# Side-chain swaps in an antibody Fv against NAD kinase

The target was NAD kinase (nadK) from *Syntrophomonas wolfei* subsp. *wolfei*.

Target sequence: MKIILVNNRFKENTEKKAQEIAGQLSALNVEVIIDNGLDEPYAGTVDFIMVLGGDGTMLRAARRYGQRAIPVLGVNMGTVGFLSNIEINELAEYLPLILREEYSLEARMMLEVAVFQQQSLLTRVFCLNELLLRSNSPRMLSFALEISGQKLEPYRGDGLIVSTTTGSTAYSLSAGGPIADPQLDAFIVTPVASHIINKRPLVVSPEREISLHLLEEREAIIGIDGQIKMDFGAENRVLIKRAPHPLLMVNLKAKPFFTSIDRSLQRQ

Starting Fv, numbered sequentially along each chain: VH: QVQLVESGGGVVQPGRSLRLSCTASGFTFSNYGVHWVRQAPGKGLEWVAAISYEGSNKYYAESVKGRFTISRDNSKNILFLQMDSLRLEDTAVYYCAKDHFWFGRSSYGMDVWGQGTLVTFSS VL: DIQMTQSPSSVSASVGDRVTITCRASQGISSWLAWYQQKPGKAPKLLIYAARSLQSGVPSRFSGSGSGSDFTLTISSLQPEDFATYYCQQANSYPLTFGGGTKVEHK

Co-folded model of the target and the binder:
Amino acid sequence: MKIILVNNRFKENTEKKAQEIAGQLSALNVEVIIDNGLDEPYAGTVDFIMVLGGDGTMLRAARRYGQRAIPVLGVNMGTVGFLSNIEINELAEYLPLILREEYSLEARMMLEVAVFQQQSLLTRVFCLNELLLRSNSPRMLSFALEISGQKLEPYRGDGLIVSTTTGSTAYSLSAGGPIADPQLDAFIVTPVASHIINKRPLVVSPEREISLHLLEEREAIIGIDGQIKMDFGAENRVLIKRAPHPLLMVNLKAKPFFTSIDRSLQRQ
Amino acid sequence: QVQLVESGGGVVQPGRSLRLSCTASGFTFSNYGVHWVRQAPGKGLEWVAAISYEGSNKYYAESVKGRFTISRDNSKNILFLQMDSLRLEDTAVYYCAKDHFWFGRSSYGMDVWGQGTLVTFSS
Amino acid sequence: DIQMTQSPSSVSASVGDRVTITCRASQGISSWLAWYQQKPGKAPKLLIYAARSLQSGVPSRFSGSGSGSDFTLTISSLQPEDFATYYCQQANSYPLTFGGGTKVEHK
Repeated sequence: MKIILVNNRFKENTEKKAQEIAGQLSALNVEVIIDNGLDEPYAGTVDFIMVLGGDGTMLRAARRYGQRAIPVLGVNMGTVGFLSNIEINELAEYLPLILREEYSLEARMMLEVAVFQQQSLLTRVFCLNELLLRSNSPRMLSFALEISGQKLEPYRGDGLIVSTTTGSTAYSLSAGGPIADPQLDAFIVTPVASHIINKRPLVVSPEREISLHLLEEREAIIGIDGQIKMDFGAENRVLIKRAPHPLLMVNLKAKPFFTSIDRSLQRQ
Repeated sequence: QVQLVESGGGVVQPGRSLRLSCTASGFTFSNYGVHWVRQAPGKGLEWVAAISYEGSNKYYAESVKGRFTISRDNSKNILFLQMDSLRLEDTAVYYCAKDHFWFGRSSYGMDVWGQGTLVTFSS
Repeated sequence: DIQMTQSPSSVSASVGDRVTITCRASQGISSWLAWYQQKPGKAPKLLIYAARSLQSGVPSRFSGSGSGSDFTLTISSLQPEDFATYYCQQANSYPLTFGGGTKVEHK
């Protein structure tokens, strides 16, 4: 059995704990690859991914490995989040179940984001939470949103968020979007500081194709999961689809989504 | 240089057929919706037909529906207009034009036009 | 079909004049309107799209305004090269439709 152990080397406790867990797994004849974010993603065949850390570490793991149909387990290291399934102090209890593959999987929709410069593909990335288009200057943006080739009234404001249902509790929520059940597949399209009266968040079928481009020359940024940034201008267009593969999240311990929303929101 | 060049116009008899071609160069043709627009002598512009960038959606003015067929060959960068059952009122200069924005299933206006090809009738 | 009514049909003007051309749609078209300039024997040239967005290379003396059903093209100070015919075109829905044109000519 070969496992990737994903951590964030800049978190004081996660690197030390990753070494401890790698040692325990090696003692059980499990081959361990540590991904601390410094090197290219491991390209070889693996059976399981264990993410040590909070939601940010899970987002990176999803971008690196989410399209490979590998089970991914979130292990909480003490920070409250939405994407962990078990606590670090419970890992020894659940490890036999992991090794015997006695767990269920929950599929989480991901975005496929293609950014073009004029006629050429500049980059393609996959993300778990959202794409953000925002102004990078004091001036607001004027931009077009197309949903499966259908133009909506032009947007004017600071930007737009296109999120998954998993991303509904992230930046989309802060911008006024709804909380969505992460078991649903959908796009959530949330305006950011819109100047157009009655621009409301939209919930859109995952079968739709979403396209964004500027109507006037302005400095803008595309943000991916709050962790990747790209310049975006009048010569660019972004195309968003449902990614070919969902993130396969491991479920060892029942985690009531709706109860945890209330606690998370109250702590803010 | 972004360019569209029409060909295939000429003098025909009413009720006959004619096929117009438009050759594109200087841009990725397969990324753009394209249109035919006509202008009768001394008259205004009339939109005729459009085809989406991948060729799956085709739209026609009511005056030509059932008689004209728009098509494209993205491998050769050519737009076509097959004009059947021609009438005297089809006399015009025919322009091809590309959508301003790429992935054009929806038009924002047409930013590059050809110089046109004339279709007229013999007596 | 969405009918586009353009007025006036012609304007006599002098260099330096402010010229205003109007276009009315028979139903709401949001902001999806384009303006074109055409000189005799030439293909049309796109000036404005999405009602107010200026096409690259078009001088800033041209401006567009309006939304819904009523739209205006303004030339703030007419230049000699601006004597031409101007067309509006709705791009809201197929079939696309043009206005009848406005000829701007020497006084």

All structures were predicted, and every binding outcome was inferred from them without measurement.

## Round 1

Heavy-chain F101L with light-chain G28S was predicted to bind worse than the starting design, which remained the parent. The swaps removed an aromatic ring from CDR-H3 and added a hydroxyl to CDR-L1. Neither design had a reliable pose, so contacts could not explain the difference.

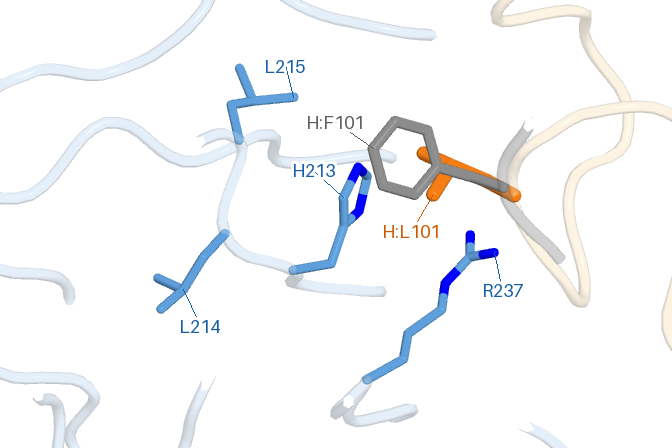
Heavy-chain F101L with target His213, Leu215 and Arg237 (old side chain gray, new one orange, target residues blue). These views use one predicted model apiece and draw its polar contacts as dashes; the text counts only contacts that most of the models share.

## Round 2

Pairing heavy-chain F101L with R105K, both in CDR-H3, was expected to reduce affinity. Lysine kept the positive charge but offered fewer hydrogen-bond donors. Placement on the target stayed uncertain, and both swaps were dropped.

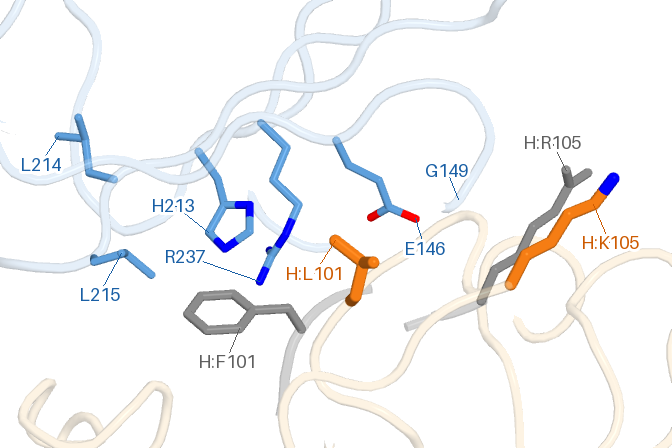
Heavy-chain F101L and R105K with target Glu146, Gly149, His213 and Arg237.

## Round 3

Heavy-chain W102S and S107Y were predicted to weaken binding. Removing one aromatic side chain from CDR-H3 and adding another produced no dependable pose to interpret. The parent was kept.

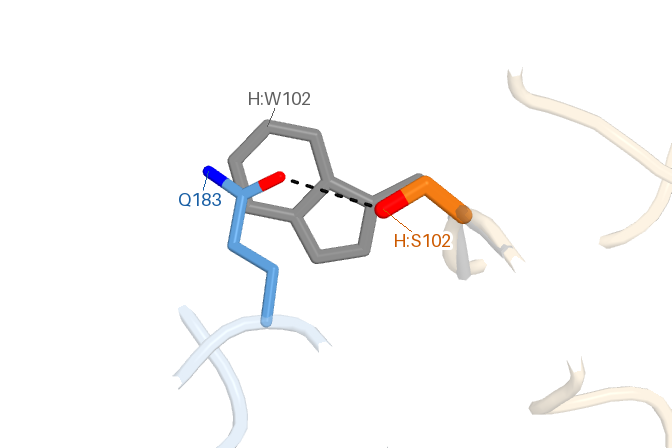
Heavy-chain W102S with target Gln183, the old binder overlaid on the new pose.

## Round 4

With heavy-chain T28K and F101L, the Fv was predicted to bind worse. The extra positive charge in CDR-H1 and the leucine in CDR-H3 left the binding mode unresolved, and neither was retained.

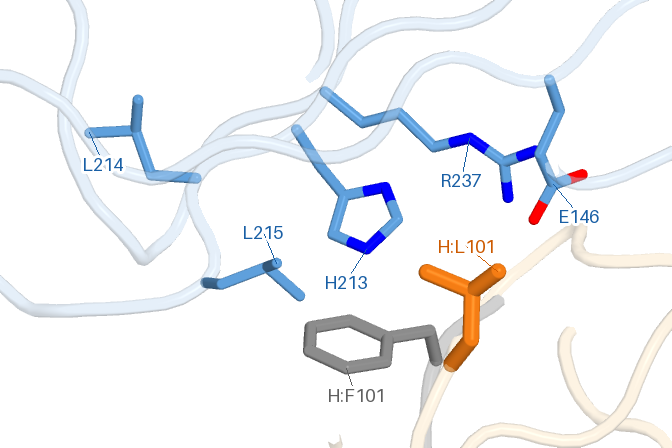
Heavy-chain F101L with target Glu146, His213, Leu215 and Arg237.

## Round 5

Heavy-chain F101L and S106D improved the modelled interface and together formed the new parent. A defined pose emerged, in which heavy-chain Leu101 lay against target Glu146. Heavy-chain Asp106 contacted target Gln150 and formed a salt bridge with target Lys151. That charge pairing plausibly helped anchor CDR-H3, although neither swap was tested alone in this background.

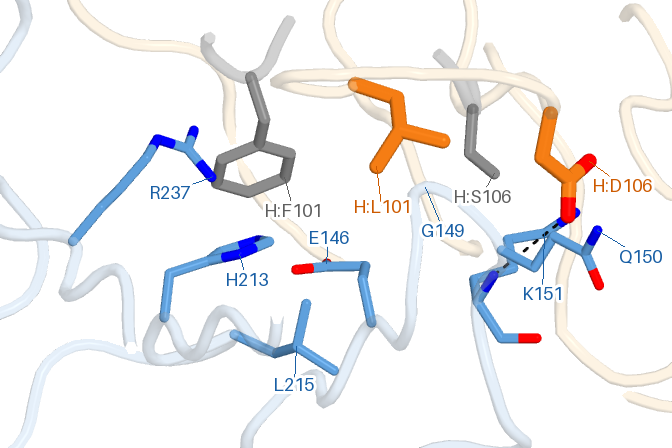
Heavy-chain S106D and F101L with target Glu146, Gln150 and Lys151.

## Round 6

Heavy-chain T28Y and D106S were expected to reduce affinity sharply and were discarded. In the parent, heavy-chain Thr28 had no stable target contact, whereas Asp106 paired with target Lys151. The variant lacked a reliable pose, possibly because that salt bridge was removed, though the tyrosine could have contributed.

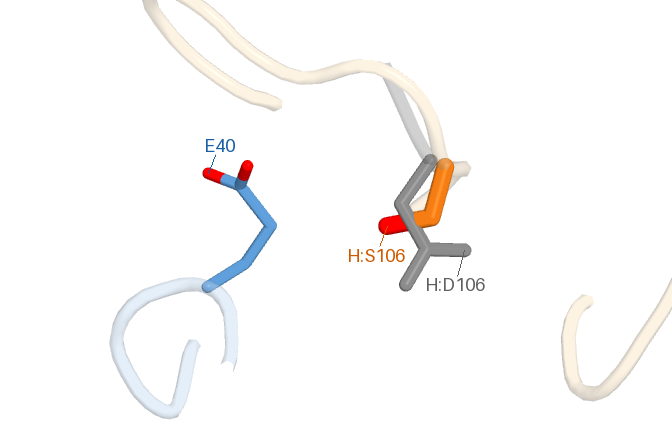
Heavy-chain D106S with target Glu40, the old binder overlaid on the new pose.

## Round 7

After heavy-chain Y32F, H100Q and D106S, the modelled interface deteriorated greatly. Three polar interactions were put at risk together: heavy-chain Tyr32 and His100 had hydrogen-bonded to target Gln119 and Arg237, respectively, and the aspartate had paired with target Lys151. The variant could not be placed confidently, the swaps' effects could not be separated, and the parent stood.

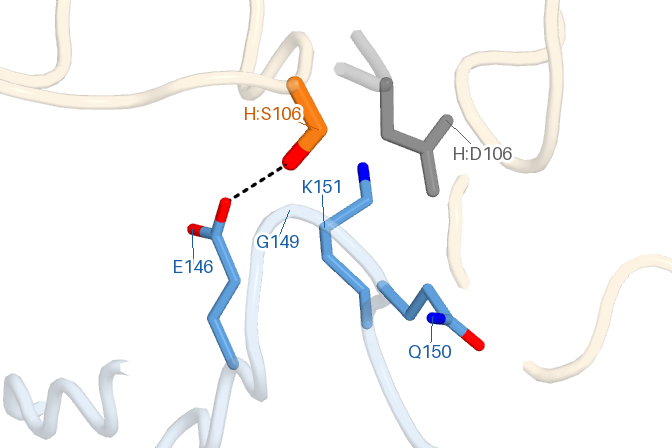
Heavy-chain D106S with target Glu146, Gln150 and Lys151.

## Round 8

Heavy-chain G104S and D106S with light-chain Y94F left predicted binding about the same, so the parent was kept. Heavy-chain Gly104 had only grazed target Gly149, but its serine replacement hydrogen-bonded to target Glu146. Heavy-chain Ser106 held target Lys151 through a hydrogen bond instead of a salt bridge. Light-chain position 94, in CDR-L3, made no lasting contact with either side chain.

The pose shifted, moving heavy-chain Leu101 from target Glu146 to His213. The new bond to target Glu146 may have compensated for the missing charge pair.

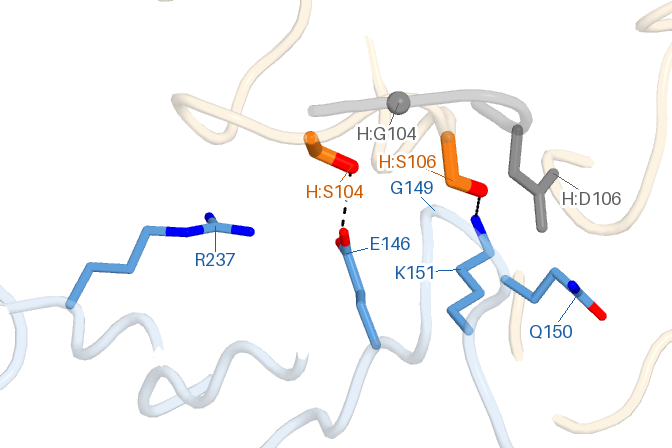
Heavy-chain D106S and G104S with target Glu146, Gly149 and Lys151.

## Round 9

The variant carrying heavy-chain R105W and D106S was predicted to bind far worse and was set aside. Heavy-chain Arg105 had hydrogen-bonded to the target backbone at Ser148 and, through its own backbone, at Gly149. No trustworthy pose remained, which could reflect the bulky indole, the lost salt bridge to target Lys151, or both.

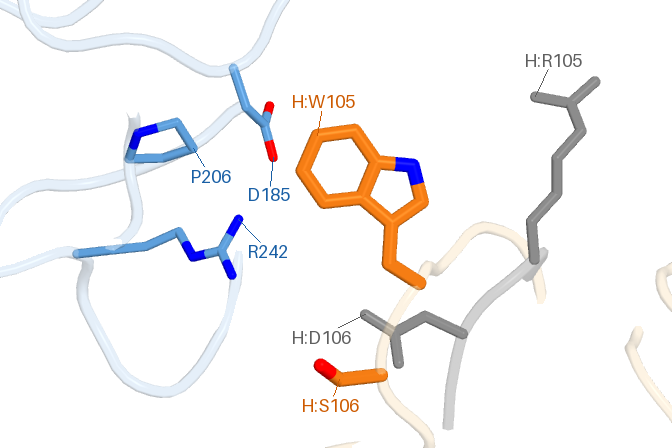
Heavy-chain R105W and D106S with target Asp185, Pro206 and Arg242, the old binder overlaid on the new pose.

## Round 10

Heavy-chain Y32F and G104S were expected to enhance affinity, and both were carried forward. Without the hydroxyl, heavy-chain Phe32 in CDR-H1 lost a hydrogen bond to target Gln119 but still rested against it. Heavy-chain Ser104 again bonded to target Glu146, whose carboxylate suits a hydroxyl donor.

As the pose shifted, heavy-chain Trp102 traded contacts with target Phe116 and Ser211 for packing and a backbone hydrogen bond at target Gln118. The serine was a plausible source of the gain, but was not isolated.

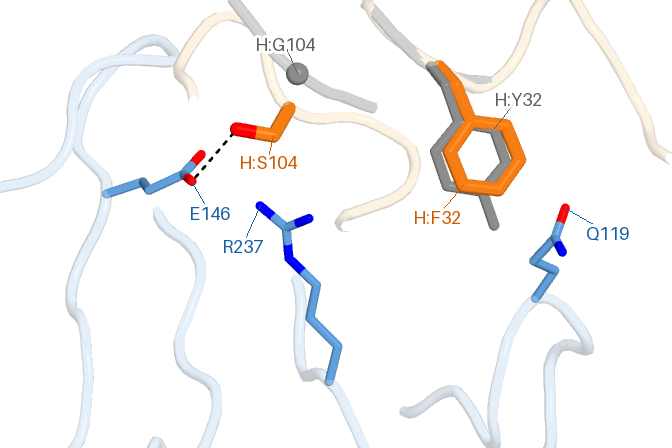
Heavy-chain Y32F and G104S with target Gln119, Glu146 and Arg237, the old binder overlaid on the new pose.

## Round 11

Heavy-chain F32H, S104G and D106S were predicted to weaken binding severely and were rejected. They replaced the ring contacting target Gln119 with a more polar one and removed the side chains bonded to target Glu146 and Lys151. The pose became uncertain, perhaps because both CDR-H3 anchors went at once.

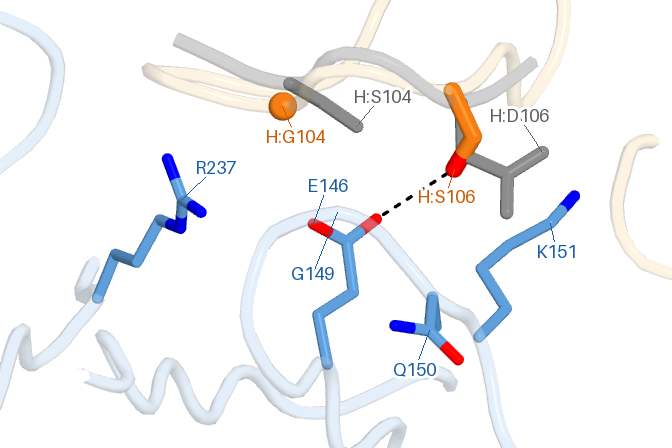
Heavy-chain D106S and S104G with target Glu146, Gly149 and Lys151.

## Round 12

Heavy-chain D106S alone made little difference to expected affinity, and the parent retained aspartate. Serine gave up the salt bridge but still touched and hydrogen-bonded to target Lys151. The charge therefore appeared dispensable when heavy-chain Ser104 was present. By contrast, every design combining heavy-chain Gly104 and Ser106 lacked a reliable pose. This suggested that either anchor could hold the loop, although accompanying swaps clouded the comparison.

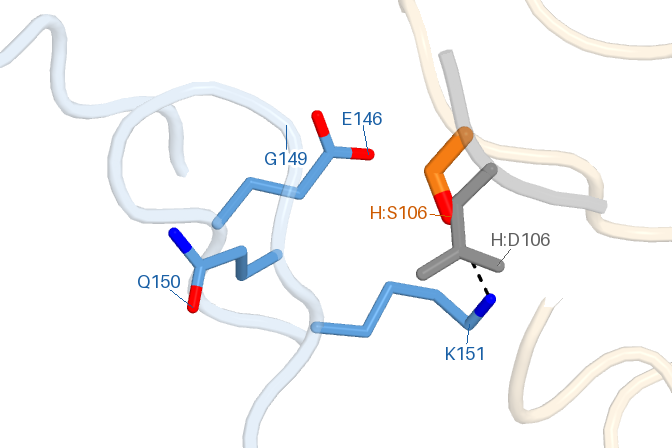
Heavy-chain D106S with target Gly149, Gln150 and Lys151.

## Round 13

Heavy-chain L101Q was predicted to strengthen binding and gave the next parent. Leucine had packed against target His213 and Arg237; glutamine kept the histidine contact and added a hydrogen bond to it. An amide probably suited this polar patch better than a hydrocarbon. Heavy-chain Tyr108 also gained contacts with target Ala144 and Leu215, while heavy-chain Trp102 returned from target Gln118 to Phe116.

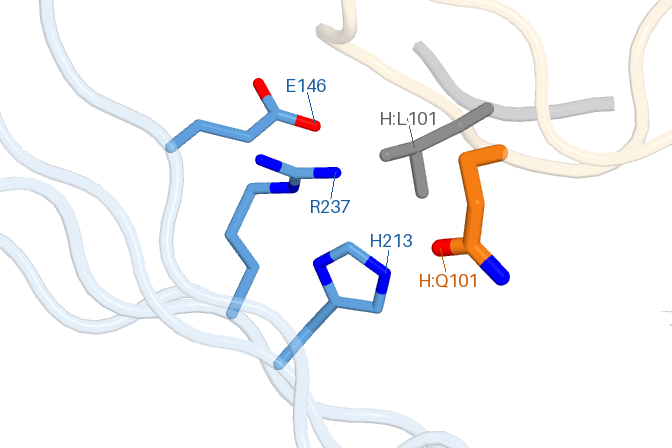
Heavy-chain L101Q with target Glu146, His213 and Arg237.

## Round 14

With heavy-chain Q101H and R105H plus light-chain S53F, the modelled interface deteriorated substantially, and the parent was retained. Heavy-chain His101 preserved both packing and hydrogen bonding with target His213. However, heavy-chain His105 lost the salt bridge that arginine had made to target Glu209. In CDR-L2, light-chain Phe53 lay against target Ser142 and Glu216 but lacked serine's hydrogen bond to the target Leu215 backbone. These polar losses offered a likely explanation, without identifying one responsible swap.

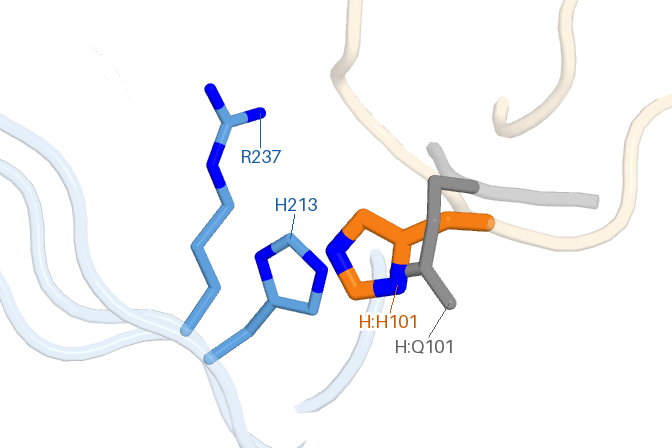
Heavy-chain Q101H with target His213 and Arg237.

## Final design and target preferences

The best design came from round 13 and was predicted to bind far better than the start, with moderate confidence in its interface. It carried heavy-chain Y32F, F101Q, G104S and S106D.

Final sequence: VH: QVQLVESGGGVVQPGRSLRLSCTASGFTFSNFGVHWVRQAPGKGLEWVAAISYEGSNKYYAESVKGRFTISRDNSKNILFLQMDSLRLEDTAVYYCAKDHQWFSRDSYGMDVWGQGTLVTFSS VL: DIQMTQSPSSVSASVGDRVTITCRASQGISSWLAWYQQKPGKAPKLLIYAARSLQSGVPSRFSGSGSGSDFTLTISSLQPEDFATYYCQQANSYPLTFGGGTKVEHK

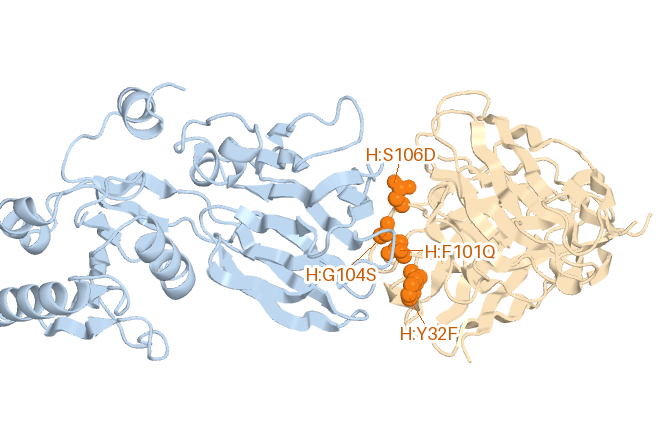
The final complex, with the target pale blue, the binder pale orange and side chains differing from the start as orange spheres.

The predictions favored polar CDR-H3 side chains matched to polar partners: heavy-chain Gln101 for target His213, heavy-chain Ser104 for target Glu146, and heavy-chain Asp106 for target Lys151. The long, cationic heavy-chain Arg105 reached target Glu209.

Aromatic residues supplied much of the packing, though none was tested singly. Heavy-chain Trp102 and Phe103 covered target Phe116, heavy-chain Phe32 met target Gln119, and heavy-chain Tyr108 and light-chain Trp32 both contacted target Lys151 and Leu215. Light-chain Tyr49 and Ser53 hydrogen-bonded to the target Leu215 backbone.

The predictions disfavored combinations that replaced heavy-chain Arg105 or Trp102, or light-chain Ser53. They tolerated serine at heavy-chain position 106 alongside Ser104, but consistently argued against pairing it with Gly104.